The target is a GAF domain-containing protein from Hyphomicrobiales.

Target sequence: MEAAAVNEKPVKLGDMMVSGAPPAKLIKAAAVIAEALHPNFERLSLRSRDSCVLSSLAVRDFLFKIGFRSAEVVPVVFVIRADQDGKELHSLGIGDPYDKGVDAAGRWSGHMVARLPDEGFLIDTTLFQAARPQWPALPGMVLLPLAPSGQPVFGLSRISGFEMTADDGRAVVGMWLEQPRNKRWRGAPDTGKRRREPVVGALVERFGSWSN

Starting minibinder: MDPINIFLNFRRDGIRIFIRYGGEILKIVIDKEERERIRELDDDEMERFVKRIVRAVRKLIKKVDDDAVEVLLILLRASFRYVRRNNDDDDDD

The predicted pose of the binder on its target:
């Protein structure tokens, strides 16, 4: 499994997908997040790439502090759909649509993202968790418009998605499905403000020094 | 009109920029040598480089609108400043 040896080193920051027409201030904020979020947590010996809760709370707090007052966190499921051998398949990327609560290690088994309802955007910074050998490289981070659909998947409402073409020509679709009743993340240690406060401060400082 | 979608993929062998707009798909490849040259560009050279890419997108994706171009321009400026500041000392180990 050569993918496992490659995955021992984190995916480099800077891989990101941006879609829609975000305001210039939000694009700049996303660039700061892509540059600095995970490296600042790593300097504190925290594995934010493996923690959607820690990362999304930090992103929410950062966006709020720089003026995006609608910033919130949302429990979701991330689903990948691809055409494989002429047949359309859905696969779970991250999260549990049936809300089982915790994994075998006692960690919350759902997924979480930041959302800006007033601006109409979603930010996910931990898509590394969805990496699979059978999928093409996914972005590590996204800034996407909210795009609800009337077609539920696993009985859940879609709130955003993307379509990409892999290097091998396959169409790959990612979808975020809202799970508003999955609140078990609130008991995790990563909800503590102390873990994220220095990183939020570093992001705010970096954003303030960003010239355009 | 469909919104623009931009995926920046930073690879060991360069940078790939995937752009989807209005049913069109464009792939721009910045090879390893050109990625290393980004580190040495001053601000004026960087702006010319970014604008060269944007002009290529306008030629290749008919009727891309000004709002979509603005998103691309801001994203490229931010991302290439990131590349300029960072050493590529990761050789995939």
């Amino acid at each position: 499994m050569e993918a496992a040896a490659v995955n021992e080193k984190p995916v480099k920051l800077g891989d990101m997908m941006v879609s829609g027409a975000p305001p210039a201030k939000l694009i700049k904020a996303a660039a700061v997040i892509a540059e600095a979020l995970h490296p600042n947590f790593e300097r504190l010996s925290l594995r934010s790439r493996d923690s959607c809760v820690l990362s999304s709370l930090a992103v929410r707090d950062f966006l709020f502090k720089i003026g995006f007052r609608s910033a919130e966190v949302v429990p979701v499921v991330f689903v990948i759909r691809a055409d494989q051998d002429g047949k359309e398949l859905h696969s779970l990327g991250i999260g549990d649509p049936y809300d089982k609560g915790v994994d075998a290690a006692g960690r919350w088994s759902g997924h979480m993202v930041a959302r800006l309802p007033d601006e109409g955007f979603l930010i996910d910074t931990t898509l590394f968790q969805a990496a699979r050998p059978q999928w093409p490289a996914l972005p590590g981070m996204v800034l996407l418009p909210l795009a609800p659909s009337g077609q539920p998947v696993f009985g859940l409402s879609r709130i955003s998605g993307f379509e990409m073409t892999a290097d091998d020509g396959r169409a790959v679709v990612g979808m975020w499905l809202e799970q508003p009743r999955n609140k078990r993340w609130r008991g995790a240690p990563d909800t503590g403000k102390r873990r994220r406060e220095p990183v939020v401060g570093a992001l705010v400082e970096r954003f303030g020094s960003w010239s355009n | 009109m469909d919104p623009i979608n931009i995926f920046l993929n930073f690879r060991r062998d360069g940078i790939r920029i995937f752009i989807r707009y209005g049913g069109e798909i464009l792939k721009i490849v910045i090879d390893k040598e050109e990625r290393e040259r980004i580190r040495e560009l001053d601000d004026d050279e960087m702006e010319r480089f970014v604008k060269r890419i944007v002009r290529a997108v306008r030629k290749l994706i008919k009727k891309v609108d000004d709002d979509a171009v603005e998103v691309l321009l801001i994203l490229l400026r931010a991302s290439f400043r990131y590349v300029r500041r960072n050493n590529d000392d990761d050789d995939d180990d």

Every structure and binding change described here is computed, and none is measured.

In the first trial, the binder's third strand takes K to R at position 27, where the lysine forms a salt bridge with target D167. What outcome should we expect relative to the starting design?

Prediction: Binding is likely much impaired. The variant has no reliable placement on the target. Arginine keeps the charge, so its bulkier tip may matter, but the contacts offer no explanation. The starting design remains the template, the best design so far.

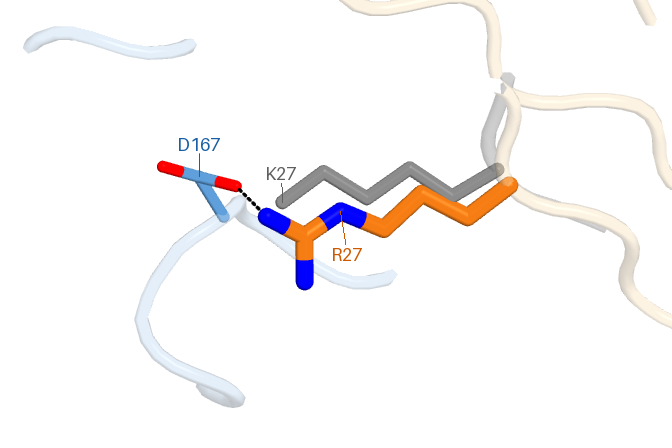
K to R at position 27 beside target D167, with the old side chain gray, the new one orange and target residues blue. Only one of the repeated predictions is pictured each time, with dashes for its possible hydrogen bonds; the text counts only contacts that most of the models share.

Binder R11, on the first strand, also pairs with target D167. Would R to W at position 11 be worth keeping?

Prediction: No, binding declines, and how the chains meet becomes uncertain. Tryptophan cannot supply the positive charge that this acidic spot probably favors.

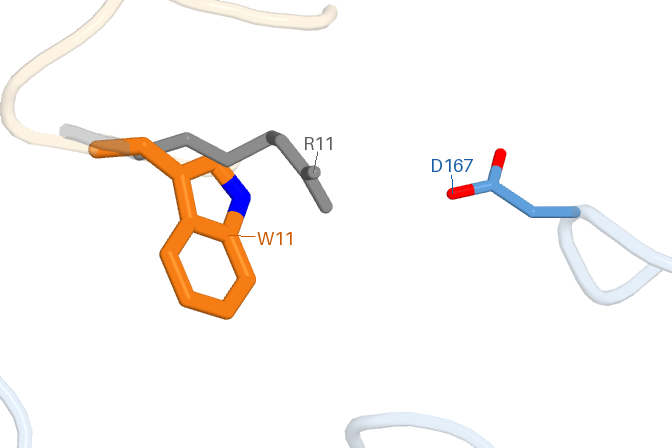
R to W at position 11 near target D167, with the variant laid onto the earlier pose.

On the binder's first strand, F7 rests against target M17, P139 and M164. On its third helix, Y82 touches target L13 and E35 and hydrogen-bonds to the L13 backbone. How would F to T at position 7, with Y to R at position 82, change engagement?

Prediction: Engagement strengthens greatly, and the pair enters the template. T7 only grazes target M16 and M17, while R82 forms a salt bridge with target D15 and lies against E35. The binder shifts, and its L8 gains a backbone hydrogen bond to D15. A smaller residue at 7 may let the strand settle, and arginine suits the nearby acids, but the two effects cannot be separated.

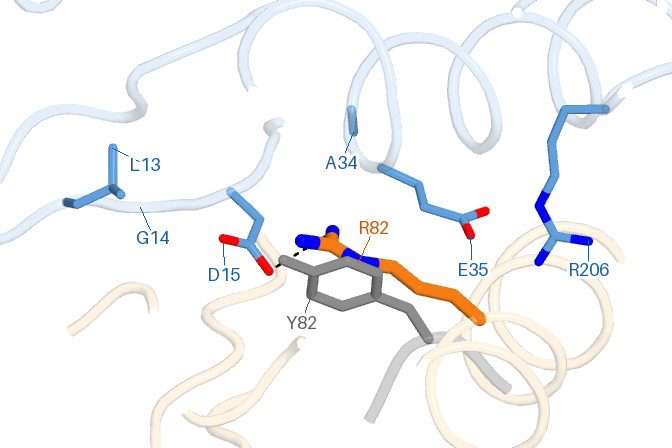
Y to R at position 82, with target L13, G14, D15, A34, E35 and R206.

Binder I4, in the opening loop, hydrogen-bonds to target S19 and G20 through its backbone, while binder N9 skims target L13, G14 and D15. Is there any benefit from I to L at position 4 and N to R at position 9?

Prediction: No benefit and no harm, so the template stands. L4 keeps the same bonds, and R9 leans on D15. The binder shifts, with its R11 gaining a salt bridge to D15 as its R82 loses one, a trade that may roughly cancel.

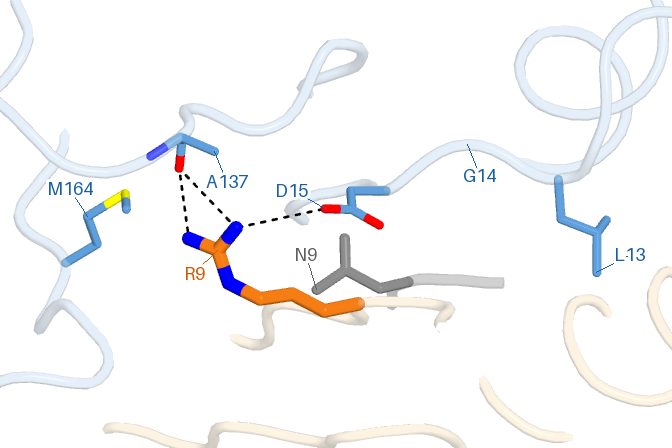
N to R at position 9, with target L13, G14, D15, A137 and M164.

R20, on the binder's second strand, hydrogen-bonds to the backbone of target E163. If only gains in binding count, does R to Q at position 20 qualify?

Prediction: It doesn't; binding goes down. Q20 makes only glancing contact with target E163 through T165, and new hydrogen bonds elsewhere do not compensate. Glutamine probably lacks the reach and charge this site favors.

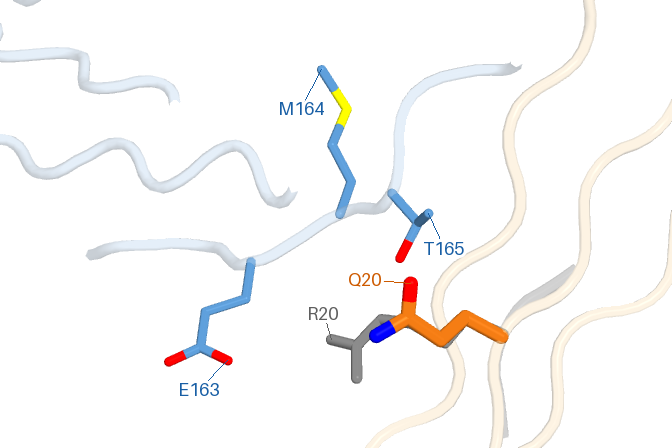
R to Q at position 20, with target E163, M164 and T165.

V71, on the binder's third helix, sits against target A21, P22 and I27. What does V to T at position 71 do to recognition?

Prediction: Recognition improves, and T71 joins the template. It still touches I27 and now hydrogen-bonds to the backbone of target G20. Threonine has nearly valine's shape, so the added hydroxyl is the likely advantage. Other contacts rearrange too: binder R20 bonds to target T165, while binder R82 loses its bridge to target D15.

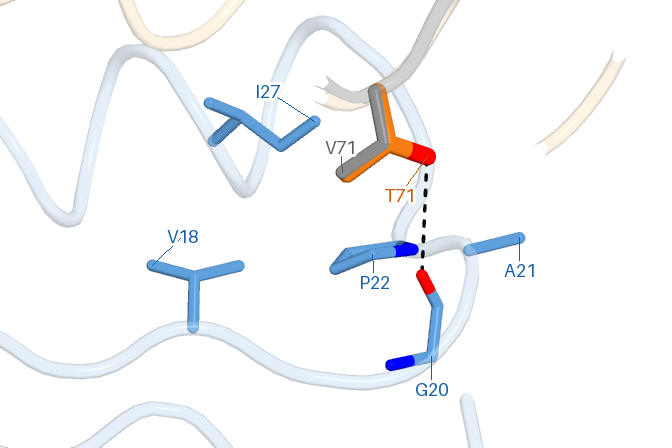
V to T at position 71, with target V18, G20, A21, P22 and I27.

Binder L8 pairs backbone to backbone with target M16, and binder L75 nestles against target M16, V18 and I27. What should we expect from L to M at position 8 and L to W at position 75?

Prediction: Binding is likely far weaker than the template's, and no dependable complex emerges. Tryptophan may overfill a hydrophobic patch that accommodates leucine, though the methionine could also be responsible.

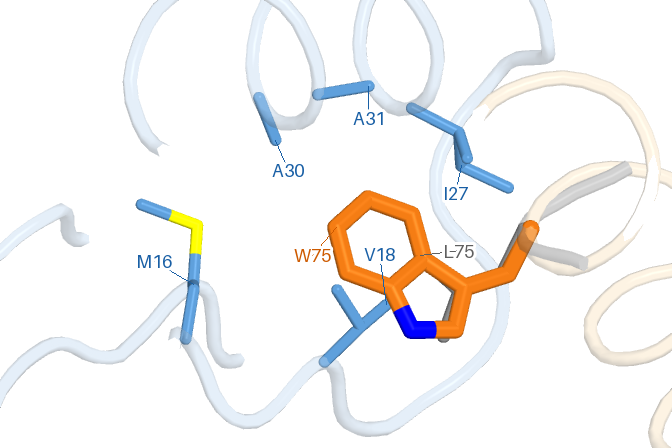
L to W at position 75, with target M16, V18, I27, A30 and A31.

Binder I4 and L8 both hold the target by backbone bonds, the first to S19 and G20, the second to M16. Would I to V at position 4 and L to F at position 8 be worth adopting?

Prediction: No, binding declines sharply, leaving no trustworthy pose. Either side chain could in principle preserve those bonds. Position 8 has now changed in two large losses, which hints that leucine's shape helps seat the strand, though neither trial isolates it.

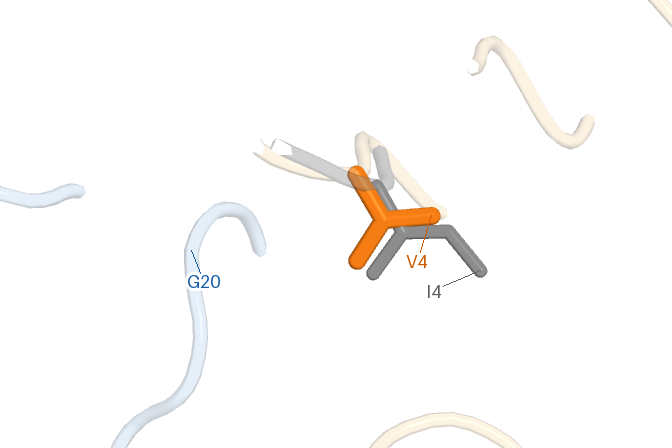
I to V at position 4, beside target G20.

Binder I6 makes a backbone pairing with target V18, and binder R81, on the third helix, lies against target W210. How would I to F at position 6 and R to A at position 81 affect engagement?

Prediction: Engagement weakens greatly, and the binder finds no convincing position. The ring might crowd the paired strands, and alanine gives up the long side chain that meets W210. Either could account for the loss.

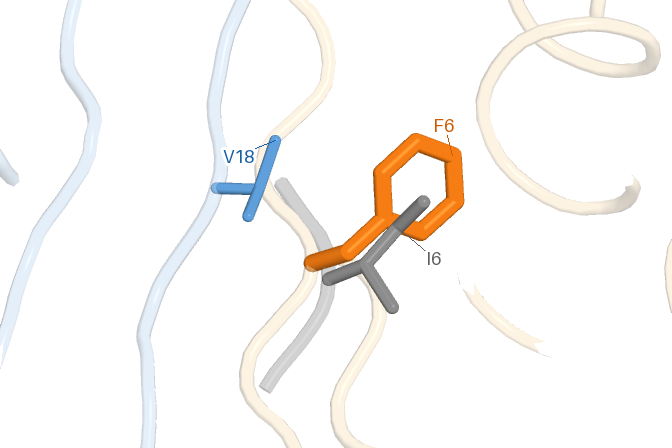
I to F at position 6, beside target V18.

The binder's G14, on its second strand, has no lasting target contact. Its R85, on the third helix, bridges to target E35 and touches W210, but sits near the similarly charged R206. Is anything gained from G to R at position 14 and R to L at position 85?

Prediction: Yes, there is a benefit, and both mutations are carried forward. R14 just brushes target E2, and L85 barely reaches R206. Relief of charge repulsion may help, as may replacing a flexible glycine in a strand, but these faint contacts settle neither idea.

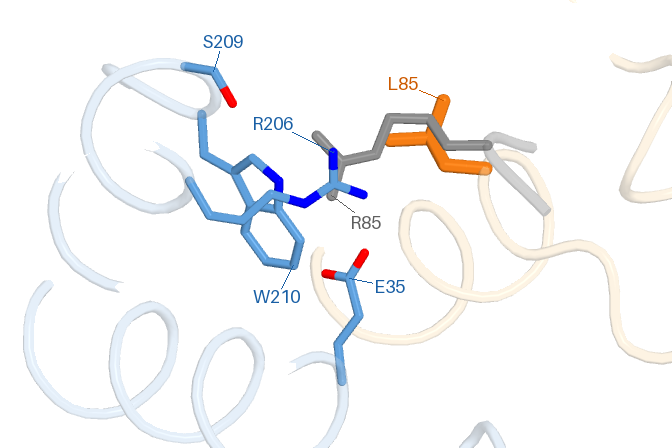
R to L at position 85, with target E35, R206, S209 and W210.

Binder I4 still has its backbone bonds to target S19 and G20, while binder K27 now makes no regular contact. With room only for improvements, do I to L at position 4 and K to R at position 27 make the cut?

Prediction: They don't; binding falls. L4 keeps its bonds and R27 stays off the target, but the binder's P3 and T71 both lose contact with target G20. The effect seems indirect. Arginine at 27 has now accompanied two losses, with no clear cause in its own contacts.

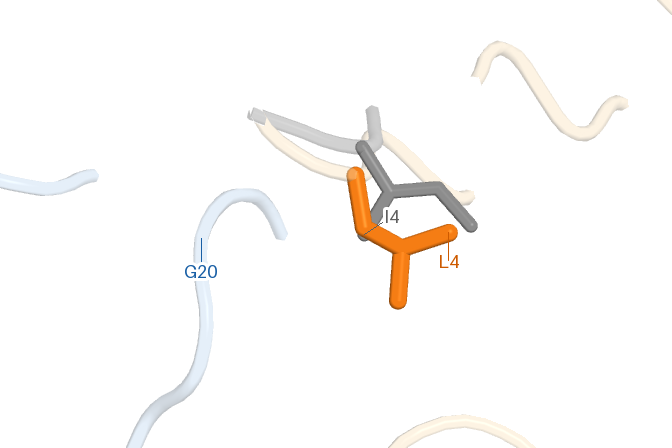
I to L at position 4, beside target G20.

Binder T7 lightly touches target M16 and M17. Binder F10 rests on target L13 and bonds through its backbone to D15. How do T to I at position 7 and F to M at position 10 affect recognition?

Prediction: Recognition suffers. I7 packs against target M17 and M164, but M10 gives up both of phenylalanine's interactions and scarcely meets D15. Binder L75 also loses target M16. The ring may anchor this end of the strand, or position 7 may prefer a small polar residue, as the earlier gain with threonine would also suggest.

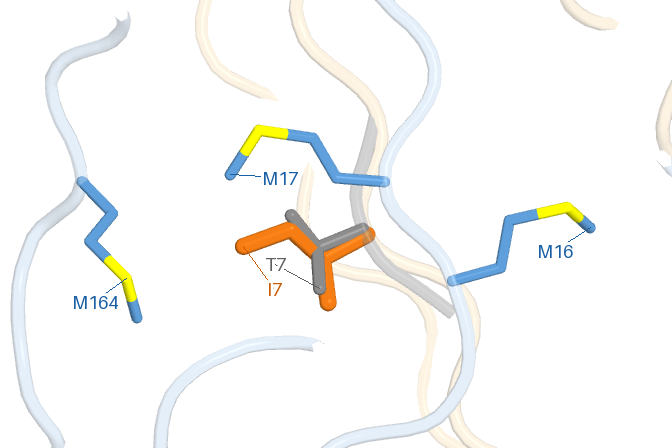
T to I at position 7, with target M16, M17 and M164.

Binder R11 now forms a salt bridge with target D15, while binder D13, in a loop, has no steady partner. Where would R to H at position 11 and D to E at position 13 leave binding?

Prediction: Likely below the template. Neither new residue holds on to the target, and the binder shifts. Histidine is shorter and mostly uncharged, so the lost bridge is a plausible cause, consistent with the tryptophan result.

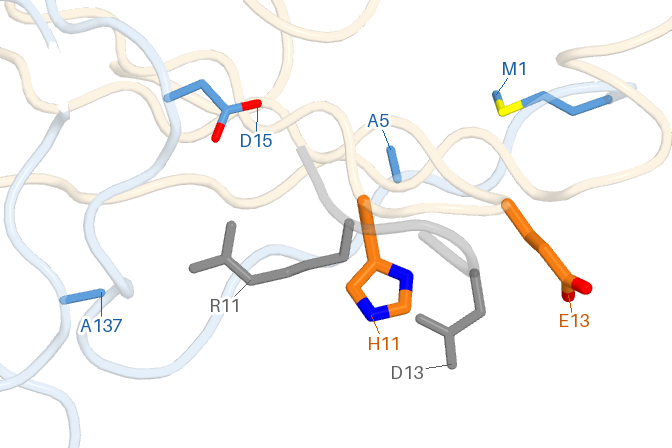
R to H at position 11 and D to E at position 13, with target M1, A5, D15 and A137.

Binder N5 touches target M17 and S19. Binder R20 now makes a salt bridge with target E163 and a hydrogen bond to T165. Are N to I at position 5 and R to N at position 20 worth keeping?

Prediction: No, binding drops. The binder adopts a different pose, with I5 on M17 and N20 bonded to target D167. As with glutamine, a short neutral amide seems a poor substitute for R20, although the mutation at 5 may contribute.

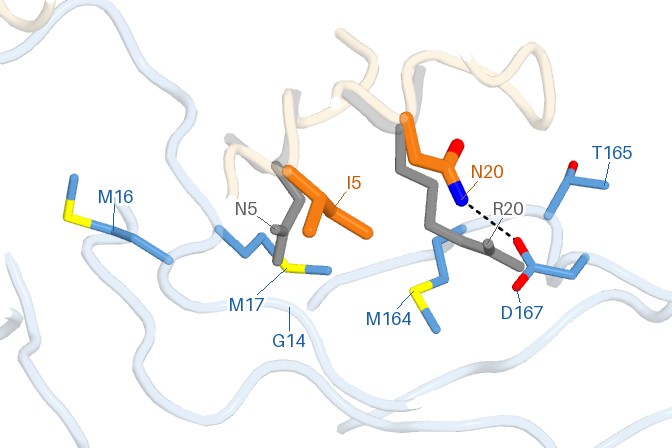
N to I at position 5 and R to N at position 20, with target M16, M17, M164, T165 and D167, and the old binder laid onto the new pose.

Binder L8 pairs with the backbone of target M16, and binder R16, on the second strand, bridges to target E2. What would L to F at position 8 and R to E at position 16 do to engagement?

Prediction: Engagement becomes much weaker. The binder sits differently, and neither residue keeps a stable contact. Glutamate would be expected to repel arginine's acidic partner, and replacing L8 again coincides with a large loss, so both are suspects.

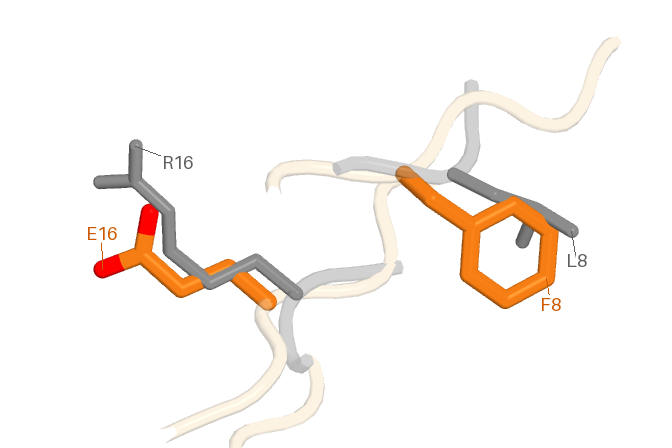
L to F at position 8 and R to E at position 16, with the old binder laid onto the new pose and no target residue close enough to draw.

Binder N9 touches and hydrogen-bonds to target D15, whereas V54, on the binder's second helix, has no persistent contact. Is there a benefit from N to Y at position 9 and V to A at position 54?

Prediction: Yes, binding gains, and both enter the template. Y9 spreads across target D15, A166 and D167 and hydrogen-bonds to the T165 backbone. Binder N5 also picks up target E163 and M164. A ring with a hydroxyl may span the two target segments in a way arginine did not. A54 stays off the target, though an indirect contribution cannot be excluded.

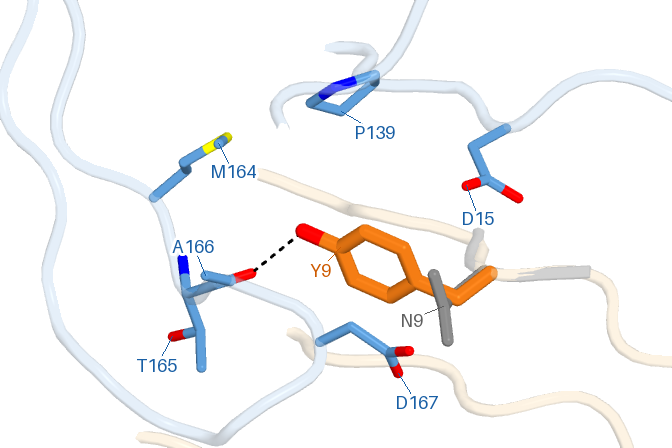
N to Y at position 9, with target D15, P139, M164, T165, A166 and D167.

Binder L85 now has no consistent target contact. If a mutation must improve binding to be kept, does L to R at position 85 qualify?

Prediction: It doesn't; binding is flat, and leucine stays. R85 regains contact with target W210 but again approaches R206, so packing and repulsion may offset each other. This also cautions against crediting leucine alone for the earlier gain.

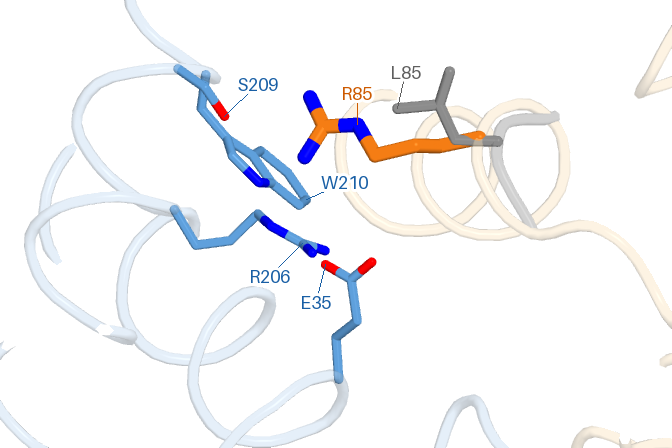
L to R at position 85, with target E35, R206, S209 and W210.

The best design overall carries T7, Y9, R14, A54, T71, R82 and L85. It is predicted to bind far better than the start, with a confidently modelled interface.

Final sequence: MDPINITLYFRRDRIRIFIRYGGEILKIVIDKEERERIRELDDDEMERFVKRIARAVRKLIKKVDDDAVETLLILLRASFRRVRLNNDDDDDD

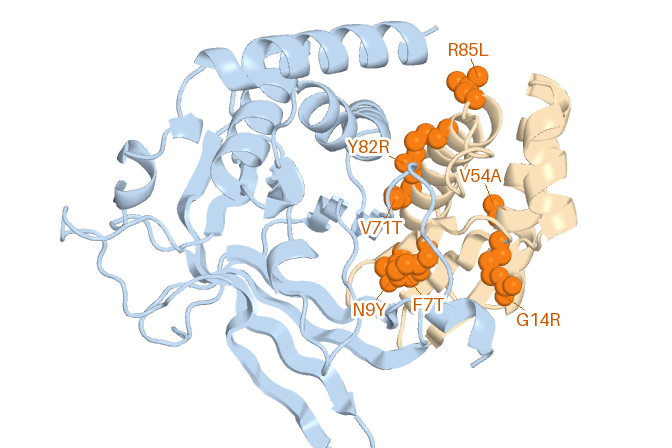
The final complex, with the target pale blue, the binder pale orange and side chains that differ from the start as orange spheres.

What, then, does this target want? The predictions favor a binder strand, residues 4 to 10, whose backbone bonds to target D15 through G20. Along it they favor I6 and L8, a small polar T7, Y9 reaching toward target T165 through D167, and F10 against target L13. Arginines at binder positions 11, 16 and 20 suit the target's acidic D15, E163 and D167.

On the binder's third helix, they favor a hydroxyl at 71 for the target's G20 backbone, aliphatic I74 and L75 around target I27, and long arginines at 81 and 82 against target W210. Position 85 accepts leucine or arginine.

The predictions disfavor removing the positive charge at binder positions 11, 16 or 20, arginine at 27, replacing L8, and aromatic bulk at 6 or 75. Only the warnings for 11, 20 and 27 have support from single mutations; the others rest on pairs and are less certain.